User: The target is the Hpt domain-containing protein from Sunxiuqinia elliptica.

Target sequence: MSNKKNITSYSLKTVRAFAQDDEQSLRLILQSFVSSSQENLQRLKHDLKEGDSDELAELAHKMLAMFRQLEADEIVQLLKQLEEKNTPFEQREARAQQVIPLIEQLLQEIKTSYQLH

Starting nanobody, numbered sequentially: QVQLVESGGGLVQAGGSLRLSCAASRRISVSNYLAWFRQAPGKEREFVAKIRSSGDSTTYGDSVKGRFTISRDNAEYLVYLQMDSLKPEDTAVYYCAALVIYPNGGIYDVEFYWGQGTQVTVSS

This is the structural model for those sequences.
Amino acid sequence: MSNKKNITSYSLKTVRAFAQDDEQSLRLILQSFVSSSQENLQRLKHDLKEGDSDELAELAHKMLAMFRQLEADEIVQLLKQLEEKNTPFEQREARAQQVIPLIEQLLQEIKTSYQLH
Amino acid sequence: QVQLVESGGGLVQAGGSLRLSCAASRRISVSNYLAWFRQAPGKEREFVAKIRSSGDSTTYGDSVKGRFTISRDNAEYLVYLQMDSLKPEDTAVYYCAALVIYPNGGIYDVEFYWGQGTQVTVSS
């Protein structure tokens, strides 16, 4: 029962609705999500290290859309704060340091639950 | 980015028919799912039907099998839901949705798109 709450709450209800009991479809969707999110995390870490404030906000906006579909409310809230260009970079940097491990944990949980790469 | 706009909702008597249309603002690639969902007041959103972008694979929710038909017109970026033998329990807001998986820099990106919804009301 992969939709039980963990430290970071999320739901696969929307993904499963598109997959409709087709295991191949479910695995394709989840693998694509994991791969895309891993790439975005690397970019997020890079933008943070380089101090690229506008790039950080644009990336947060992109990631936010996807994690909303998984109802990952804590991750969504933190990504919204990263998206806020009017917030000083130091504050956004602190939010990024909070959200990165949560996303890594969520991705690892999905990978383990569905035996993904 | 893709925008989805539904049309064709309305009021119809039980036993009647309606055809919903969903227009996409641009071409959606072949590795995608196009779908209809619905949500009645006080209920969770329910899957209705999906079609793969190739147009050769369709799936229906149990409550609509045999009554609803999903189809698409790739030349005009349109998806249709033909609803026949309508029942009062089909009353809901119907949403067009797309799940798009596309290659980007050696990986695949995943995006979800939802329309604004169109009301269907089936009276006794």
């Amino acid at each position: 029962m992969s939709n039980k709450k963990n430290i970071t709450s999320y739901s696969l209800k929307t993904v499963r609705a598109f997959a409709q009991d087709d295991e191949q479809s479910l695995r394709l969707i989840l693998q694509s999500f994991v791969s895309s999110s891993q790439e975005n995390l690397q970019r997020l870490k890079h933008d943070l290290k380089e101090g690229d404030s506008d790039e950080l906000a644009e990336l947060a906006h992109k990631m936010l859309a996807m994690f909303r579909q998984l109802e990952a409310d804590e991750i969504v809230q933190l990504l919204k704060q990263l998206e806020e260009k009017n917030t000083p970079f130091e504050q956004r940097e602190a939010r990024a340091q909070q959200v990165i491990p949560l996303i890594e944990q969520l991705l690892q949980e999905i990978k383990t639950s569905y035996q993904l790469h | 980015q893709v925008q989805l706009v539904e049309s064709g909702g309305g009021l119809v008597q039980a036993g009647g028919s309606l055809r919903l249309s969903c227009a996409a603002s641009r071409r959606i690639s072949v590795s995608n799912y196009l779908a209809w969902f619905r949500q009645a007041p006080g209920k969770e959103r329910e899957f209705v039907a999906k079609i793969r972008s190739s147009g050769d694979s369709t799936t229906y929710g149990d409550s609509v099998k045999g009554r609803f038909t999903i189809s698409r017109d790739n030349a005009e970026y349109l998806v249709y839901l033909q609803m026949d033998s309508l029942k009062p329990e089909d009353t809901a807001v119907y949403y067009c949705a797309a799940l798009v998986i596309y290659p980007n820099g050696g990986i695949y990106d995943v995006e979800f798109y939802w329309g604004q919804g169109t009301q269907v009301t089936v009276s006794s």

Expert: All structures and outcomes here are computed, with each effect judged from a predicted interface rather than measured.

User: Suppose the binder has tyrosine in place of Phe112, which rests against the target's Thr14, Phe18, Met66 and Gln69. What happens to binding?

Expert: It is predicted to weaken greatly, and no reliable complex emerges. The added hydroxyl probably fits poorly in this largely nonpolar pocket.

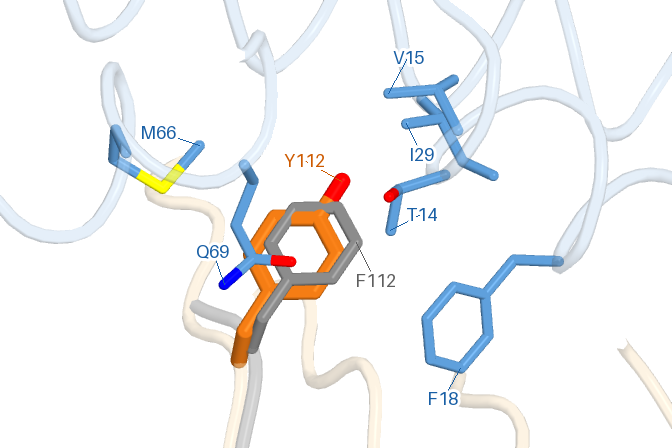
Tyrosine in place of Phe112 near the target's Phe18, Met66 and Gln69, with old side chains gray, new ones orange and target residues blue. Only one of the repeated predictions is pictured each time, with dashes for its possible hydrogen bonds; the description keeps to bonds found in a majority of the models.

User: Would I regret ordering tryptophan in place of Ser31, arginine in place of Tyr108 and glutamate in place of Asp109? Ser31 has no steady contact, Tyr108 grazes the target's Ser32 and Ser36, and Asp109 hydrogen-bonds to its Ser36 and salt-bridges its Lys62.

Expert: No, predicted binding improves, making this the best design so far. Arg108 lies against Ser32, Glu109 keeps both polar links, and the binder's Ile107 gains Ser36. Trp31 makes no steady contact. Closer packing along this helix may help, though no single change can be credited.

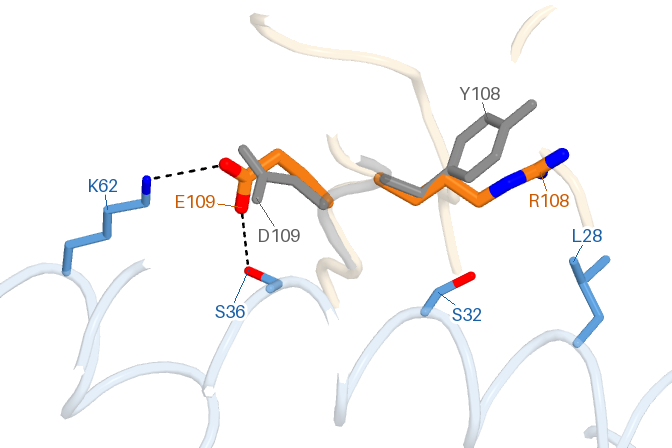
Glutamate in place of Asp109 and arginine in place of Tyr108, near the target's Ser32, Ser36 and Lys62.

User: With valine in place of Ser54, isoleucine in place of Val100 and proline in place of Val110, would binding suffer? Only Val110 has steady contacts, with the target's Ser32, Phe33 and Met66.

Expert: Yes, in the prediction. Pro110 keeps those contacts, but the binder's Glu109 loses both polar links and its Ile107 leaves Ser36. Proline may distort the CDR3 loop.

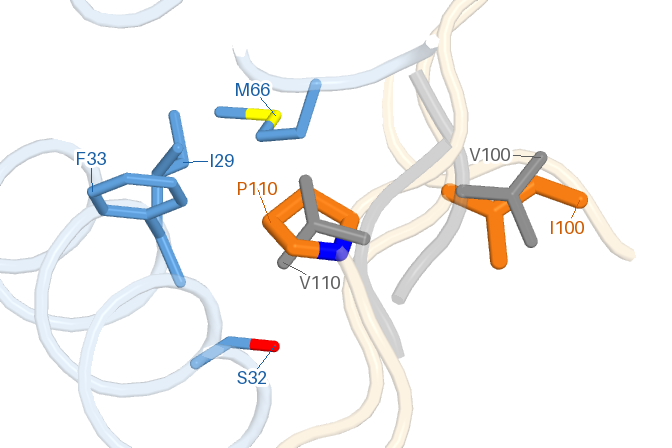
Proline in place of Val110 and isoleucine in place of Val100, near the target's Ser32, Phe33 and Met66.

User: True or false: glutamate in place of Ala35 and lysine in place of Glu109 weaken the binder. Ala35 touches the target's Phe18, and Glu109 its Ser36 and Lys62.

Expert: True, predicted binding falls sharply, with no dependable pose. Burying a charge against Phe18 could be responsible, as could facing Lys62 with another positive charge.

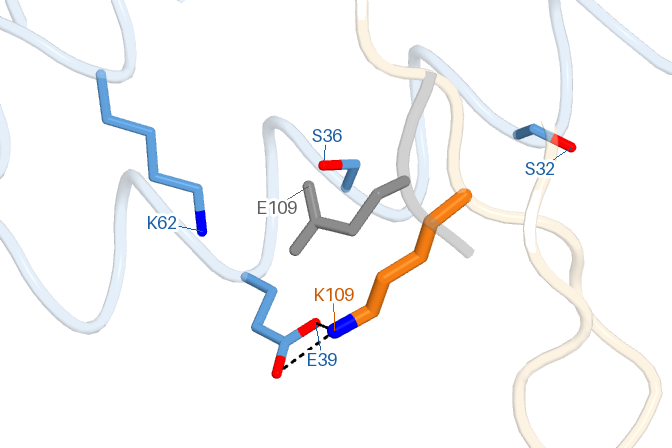
Lysine in place of Glu109, near the target's Ser36 and Lys62.

User: True or false: with phenylalanine in place of Leu99, which contacts the target's Phe18 and Ile29, the binder no longer matches the best design so far.

Expert: True, it is predicted to bind far less well. Phe99 keeps both contacts, but the binder's Ile101 loses Ile29, and its Ile107 and Glu109 lose their hold on Ser36. The larger ring probably displaces the loop.

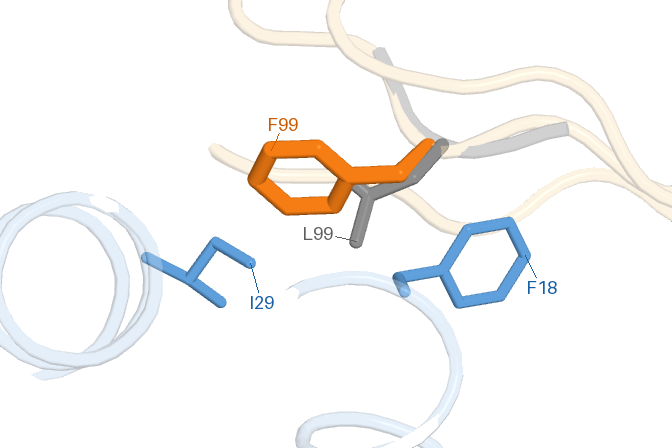
Phenylalanine in place of Leu99, near the target's Phe18 and Ile29.

User: Should I prioritize lysine in place of both Arg108 and Glu109, with tyrosine in place of Phe112? The old residues meet the target's Ser32, its Ser36 and Lys62, and its Phe18 pocket, respectively.

Expert: No, expected binding plummets and the complex is uncertain. Tyr112 was damaging alone, and Lys109 may add repulsion from Lys62.

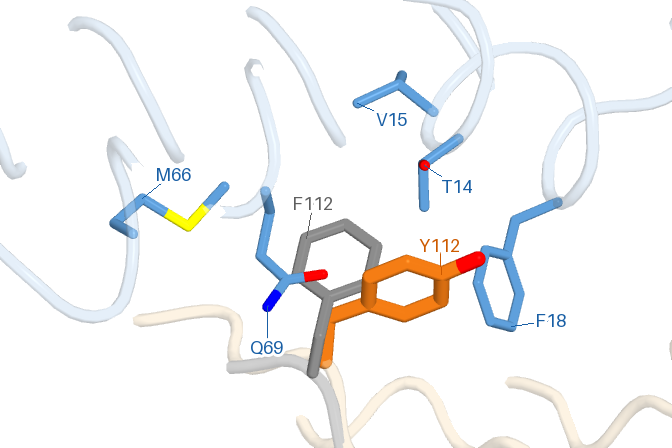
Tyrosine in place of Phe112, overlaid on the earlier pose near the target's Phe18, Met66 and Gln69.

User: Suppose I put tryptophan in place of Leu99, phenylalanine in place of Ile101 and asparagine in place of Glu109. What happens? Leu99 touches the target's Phe18 and Ile29, Ile101 its Leu28 and Ile29, and Glu109 its Ser36 and Lys62.

Expert: Binding would probably be much weaker, and no convincing pose forms. The rings may crowd Ile29, while neutral asparagine cannot make a salt bridge.

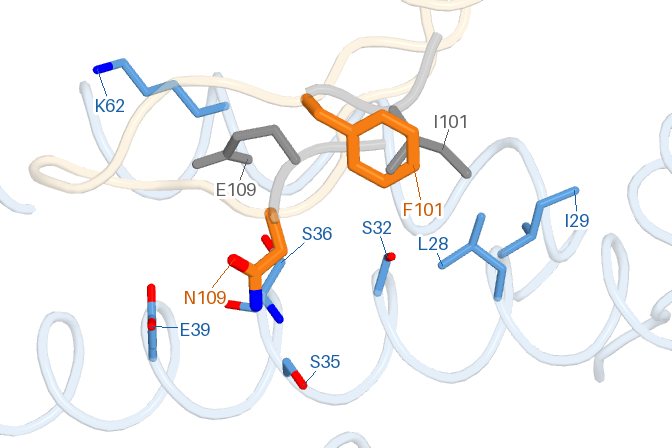
Asparagine in place of Glu109 and phenylalanine in place of Ile101, near the target's Leu28, Ile29 and Lys62.

User: Would I regret glycine in place of Arg108, which leans on the target's Ser32?

Expert: Probably, as modelled binding worsens. Gly108 only brushes Ser32 and Ser36. The binder's Val110 gains Ile29, but its Ile107 leaves Ser36, Lys50 loses a hydrogen bond to the target's Ala19, and Arg52 loses a salt bridge to the target's Asp22. A floppier loop may let the whole binder shift.

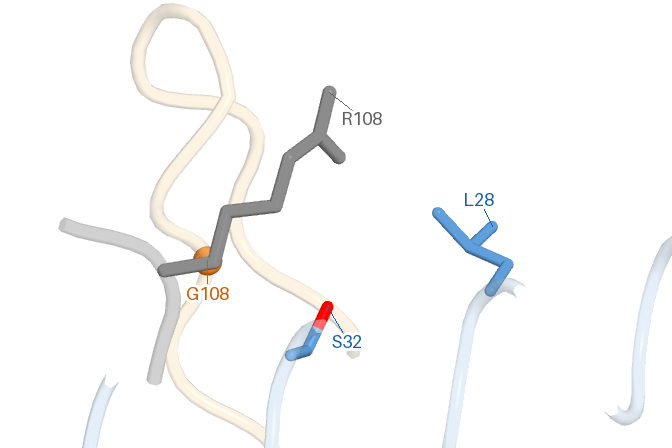
Glycine in place of Arg108, near the target's Leu28 and Ser32.

User: Would binding suffer with leucine in place of Ile107, tyrosine in place of Arg108 and serine in place of Phe112? These now touch the target's Ser36 and Glu39, its Ser32, and its Phe18 pocket, respectively.

Expert: Yes, severely in the prediction, which finds no trustworthy pose. The starting design accommodates Tyr108, so I suspect small, polar serine leaves the pocket empty, although Leu107 may contribute.

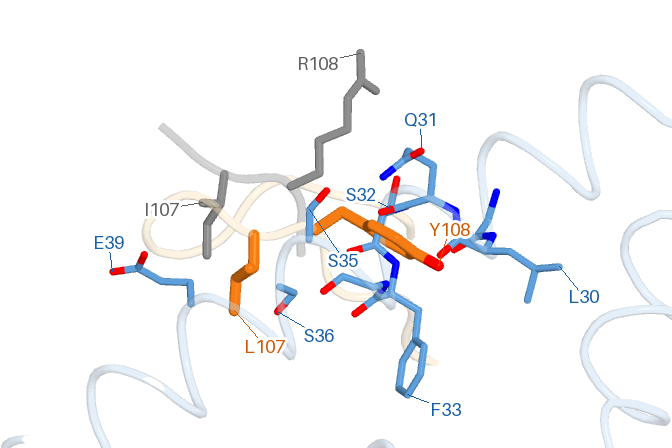
Tyrosine in place of Arg108 and leucine in place of Ile107, overlaid on the earlier pose near the target's Ser32, Ser36 and Glu39.

User: True or false: glycine in place of Val30 and valine in place of Ile107 weaken the binder. Val30 has no steady contact, while Ile107 meets the target's Ser36 and Glu39.

Expert: False, predicted binding strengthens, and this becomes the best design so far. Val107 sits against Ser35 and Ser36, and the binder's Trp31 reaches the target's Leu28, though the Asp22 salt bridge disappears. Gly30 makes no steady contact but may let Trp31 settle, or the shorter valine may fit better.

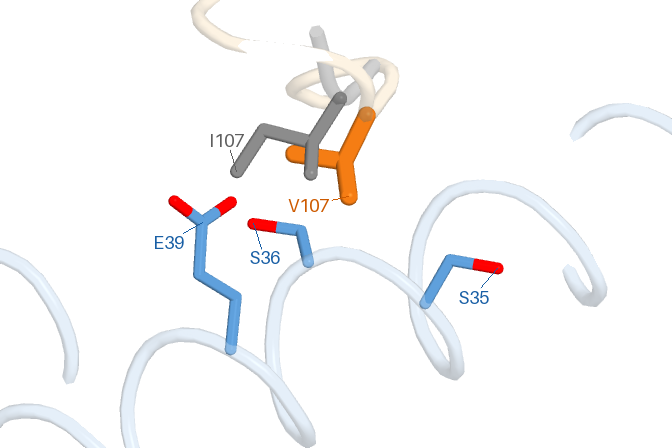
Valine in place of Ile107, near the target's Ser35, Ser36 and Glu39.

User: True or false: with glutamate in place of Tyr33, tyrosine in place of Leu99 and arginine in place of Ile101, the binder no longer binds as well. Tyr33 hydrogen-bonds to the target's Ser25, and the others cover its Phe18, Leu28 and Ile29.

Expert: True, computed binding is far poorer, without a credible pose. Two charges and a bulky ring probably suit this greasy patch badly.

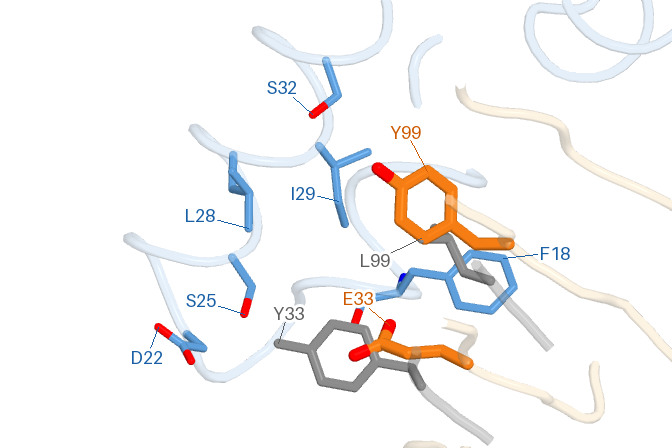
Tyrosine in place of Leu99 and glutamate in place of Tyr33, near the target's Phe18, Ser25 and Ile29.

User: Should I prioritize glycine in place of Tyr33, alanine in place of Val110 and leucine in place of Phe112? The old residues touch the target's Ser25, its Ser32, Phe33 and Met66, and its Phe18 pocket, respectively.

Expert: No, predicted binding drops steeply and the pose is unresolved. All three side chains shrink, probably leaving gaps.

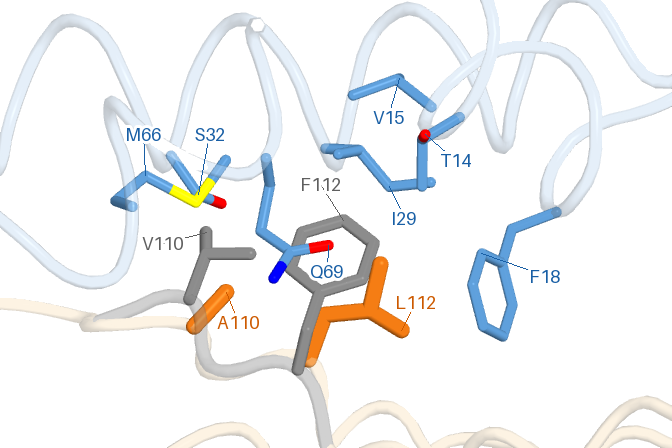
Leucine in place of Phe112 and alanine in place of Val110, overlaid on the earlier pose near the target's Phe18 and Met66.

User: Suppose arginine goes in place of Gly55, which has no steady target contact. What happens?

Expert: Probably little change, so the best design so far stays. The binder's Arg52 regains Asp22, but Arg55 makes no steady contact and probably faces solvent.

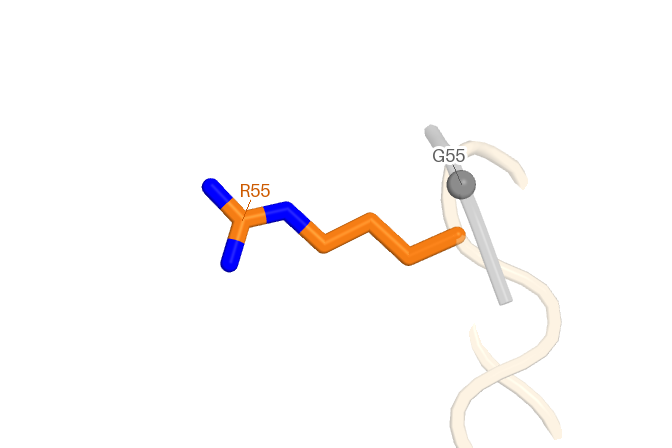
Arginine in place of Gly55, with no target residue close enough to draw.

User: Would I regret isoleucine in place of Tyr33, which touches and hydrogen-bonds to the target's Ser25?

Expert: No, modelled binding improves, giving a new best design so far. Ile33 lies against the target's Phe18 instead. The binder's Arg52 pairs with Asp22, its Ile101 reaches Ser32, and its Arg108 hydrogen-bonds to Ser32. A compact nonpolar side chain seems to allow a closer fit, outweighing the lost hydrogen bond.

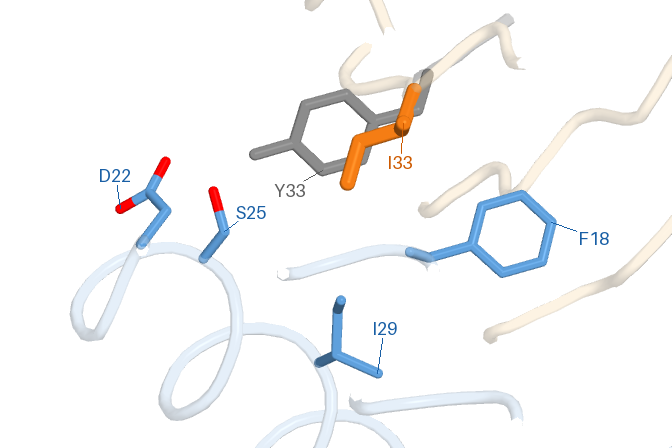
Isoleucine in place of Tyr33, near the target's Phe18 and Ser25.

User: Would binding suffer with lysine in place of Arg52, which salt-bridges the target's Asp22?

Expert: No, it is expected to hold steady, so Arg52 stays. Lys52 keeps the bridge and adds a hydrogen bond to the target's Ser25. Either positive side chain appears to serve.

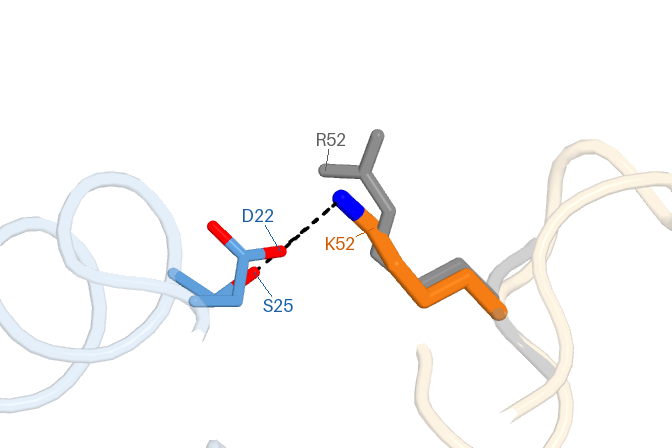
Lysine in place of Arg52, near the target's Asp22 and Ser25.

User: True or false: aspartate in place of Trp31, leucine in place of Arg108 and proline in place of Val110 weaken the binder. Trp31 now covers the target's Ser25, Leu28 and Ile29, Arg108 hydrogen-bonds to its Ser32, and Val110 touches its Ser32, Phe33 and Met66.

Expert: True, predicted binding is much weaker. Asp31 and Leu108 only skim the target. Pro110 keeps its contacts, but the binder's Glu109 again loses its hydrogen bond to Ser36. Lost packing and a distorted loop may both matter.

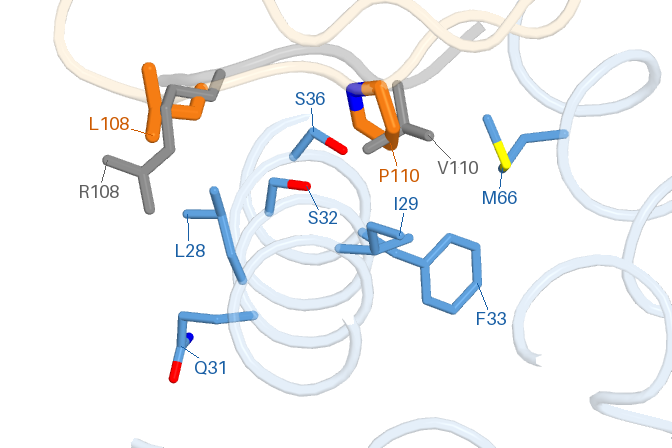
Proline in place of Val110 and leucine in place of Arg108, near the target's Ser32, Phe33 and Met66.

User: Which design is best overall, and what does this target want?

Expert: The best carries Gly30, Trp31, Ile33, Val107, Arg108 and Glu109. It has a confidently modelled interface and is predicted to bind far better than the start.

Final sequence: QVQLVESGGGLVQAGGSLRLSCAASRRISGWNILAWFRQAPGKEREFVAKIRSSGDSTTYGDSVKGRFTISRDNAEYLVYLQMDSLKPEDTAVYYCAALVIYPNGGVREVEFYWGQGTQVTVSS

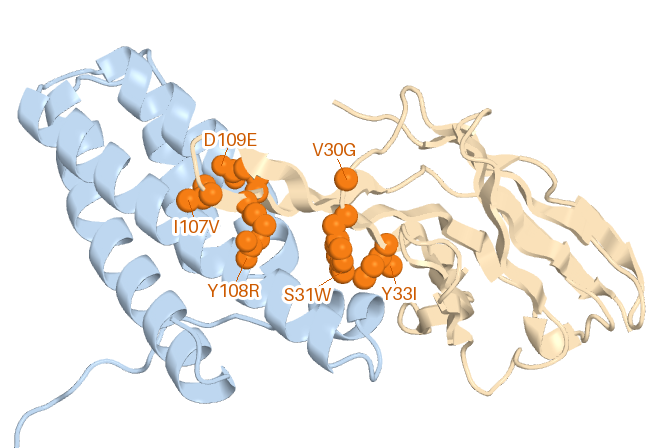
The whole final complex, with the target pale blue, the binder pale orange and changed side chains as orange spheres.

The predictions favor snug nonpolar packing around the target's Phe18, Leu28, Ile29 and Met66, supplied by the binder's Trp31, Ile33, Ala35, Leu99, Ile101, Val110 and Phe112. The binder's framework helps, with Phe37 and Trp114 against Phe18.

Around that core, they favor a positive charge at binder position 52 for the target's Asp22, valine at 107 beside Ser35 and Ser36, arginine at 108 for Ser32, and an acid at 109 for Ser36 and Lys62.

The clearest changes to avoid are tyrosine at 112, an aromatic ring at 99 and glycine at 108. Charges in the nonpolar core, smaller residues at 112, lysine at 109 and proline at 110 also look unfavorable, though they appear only alongside other changes.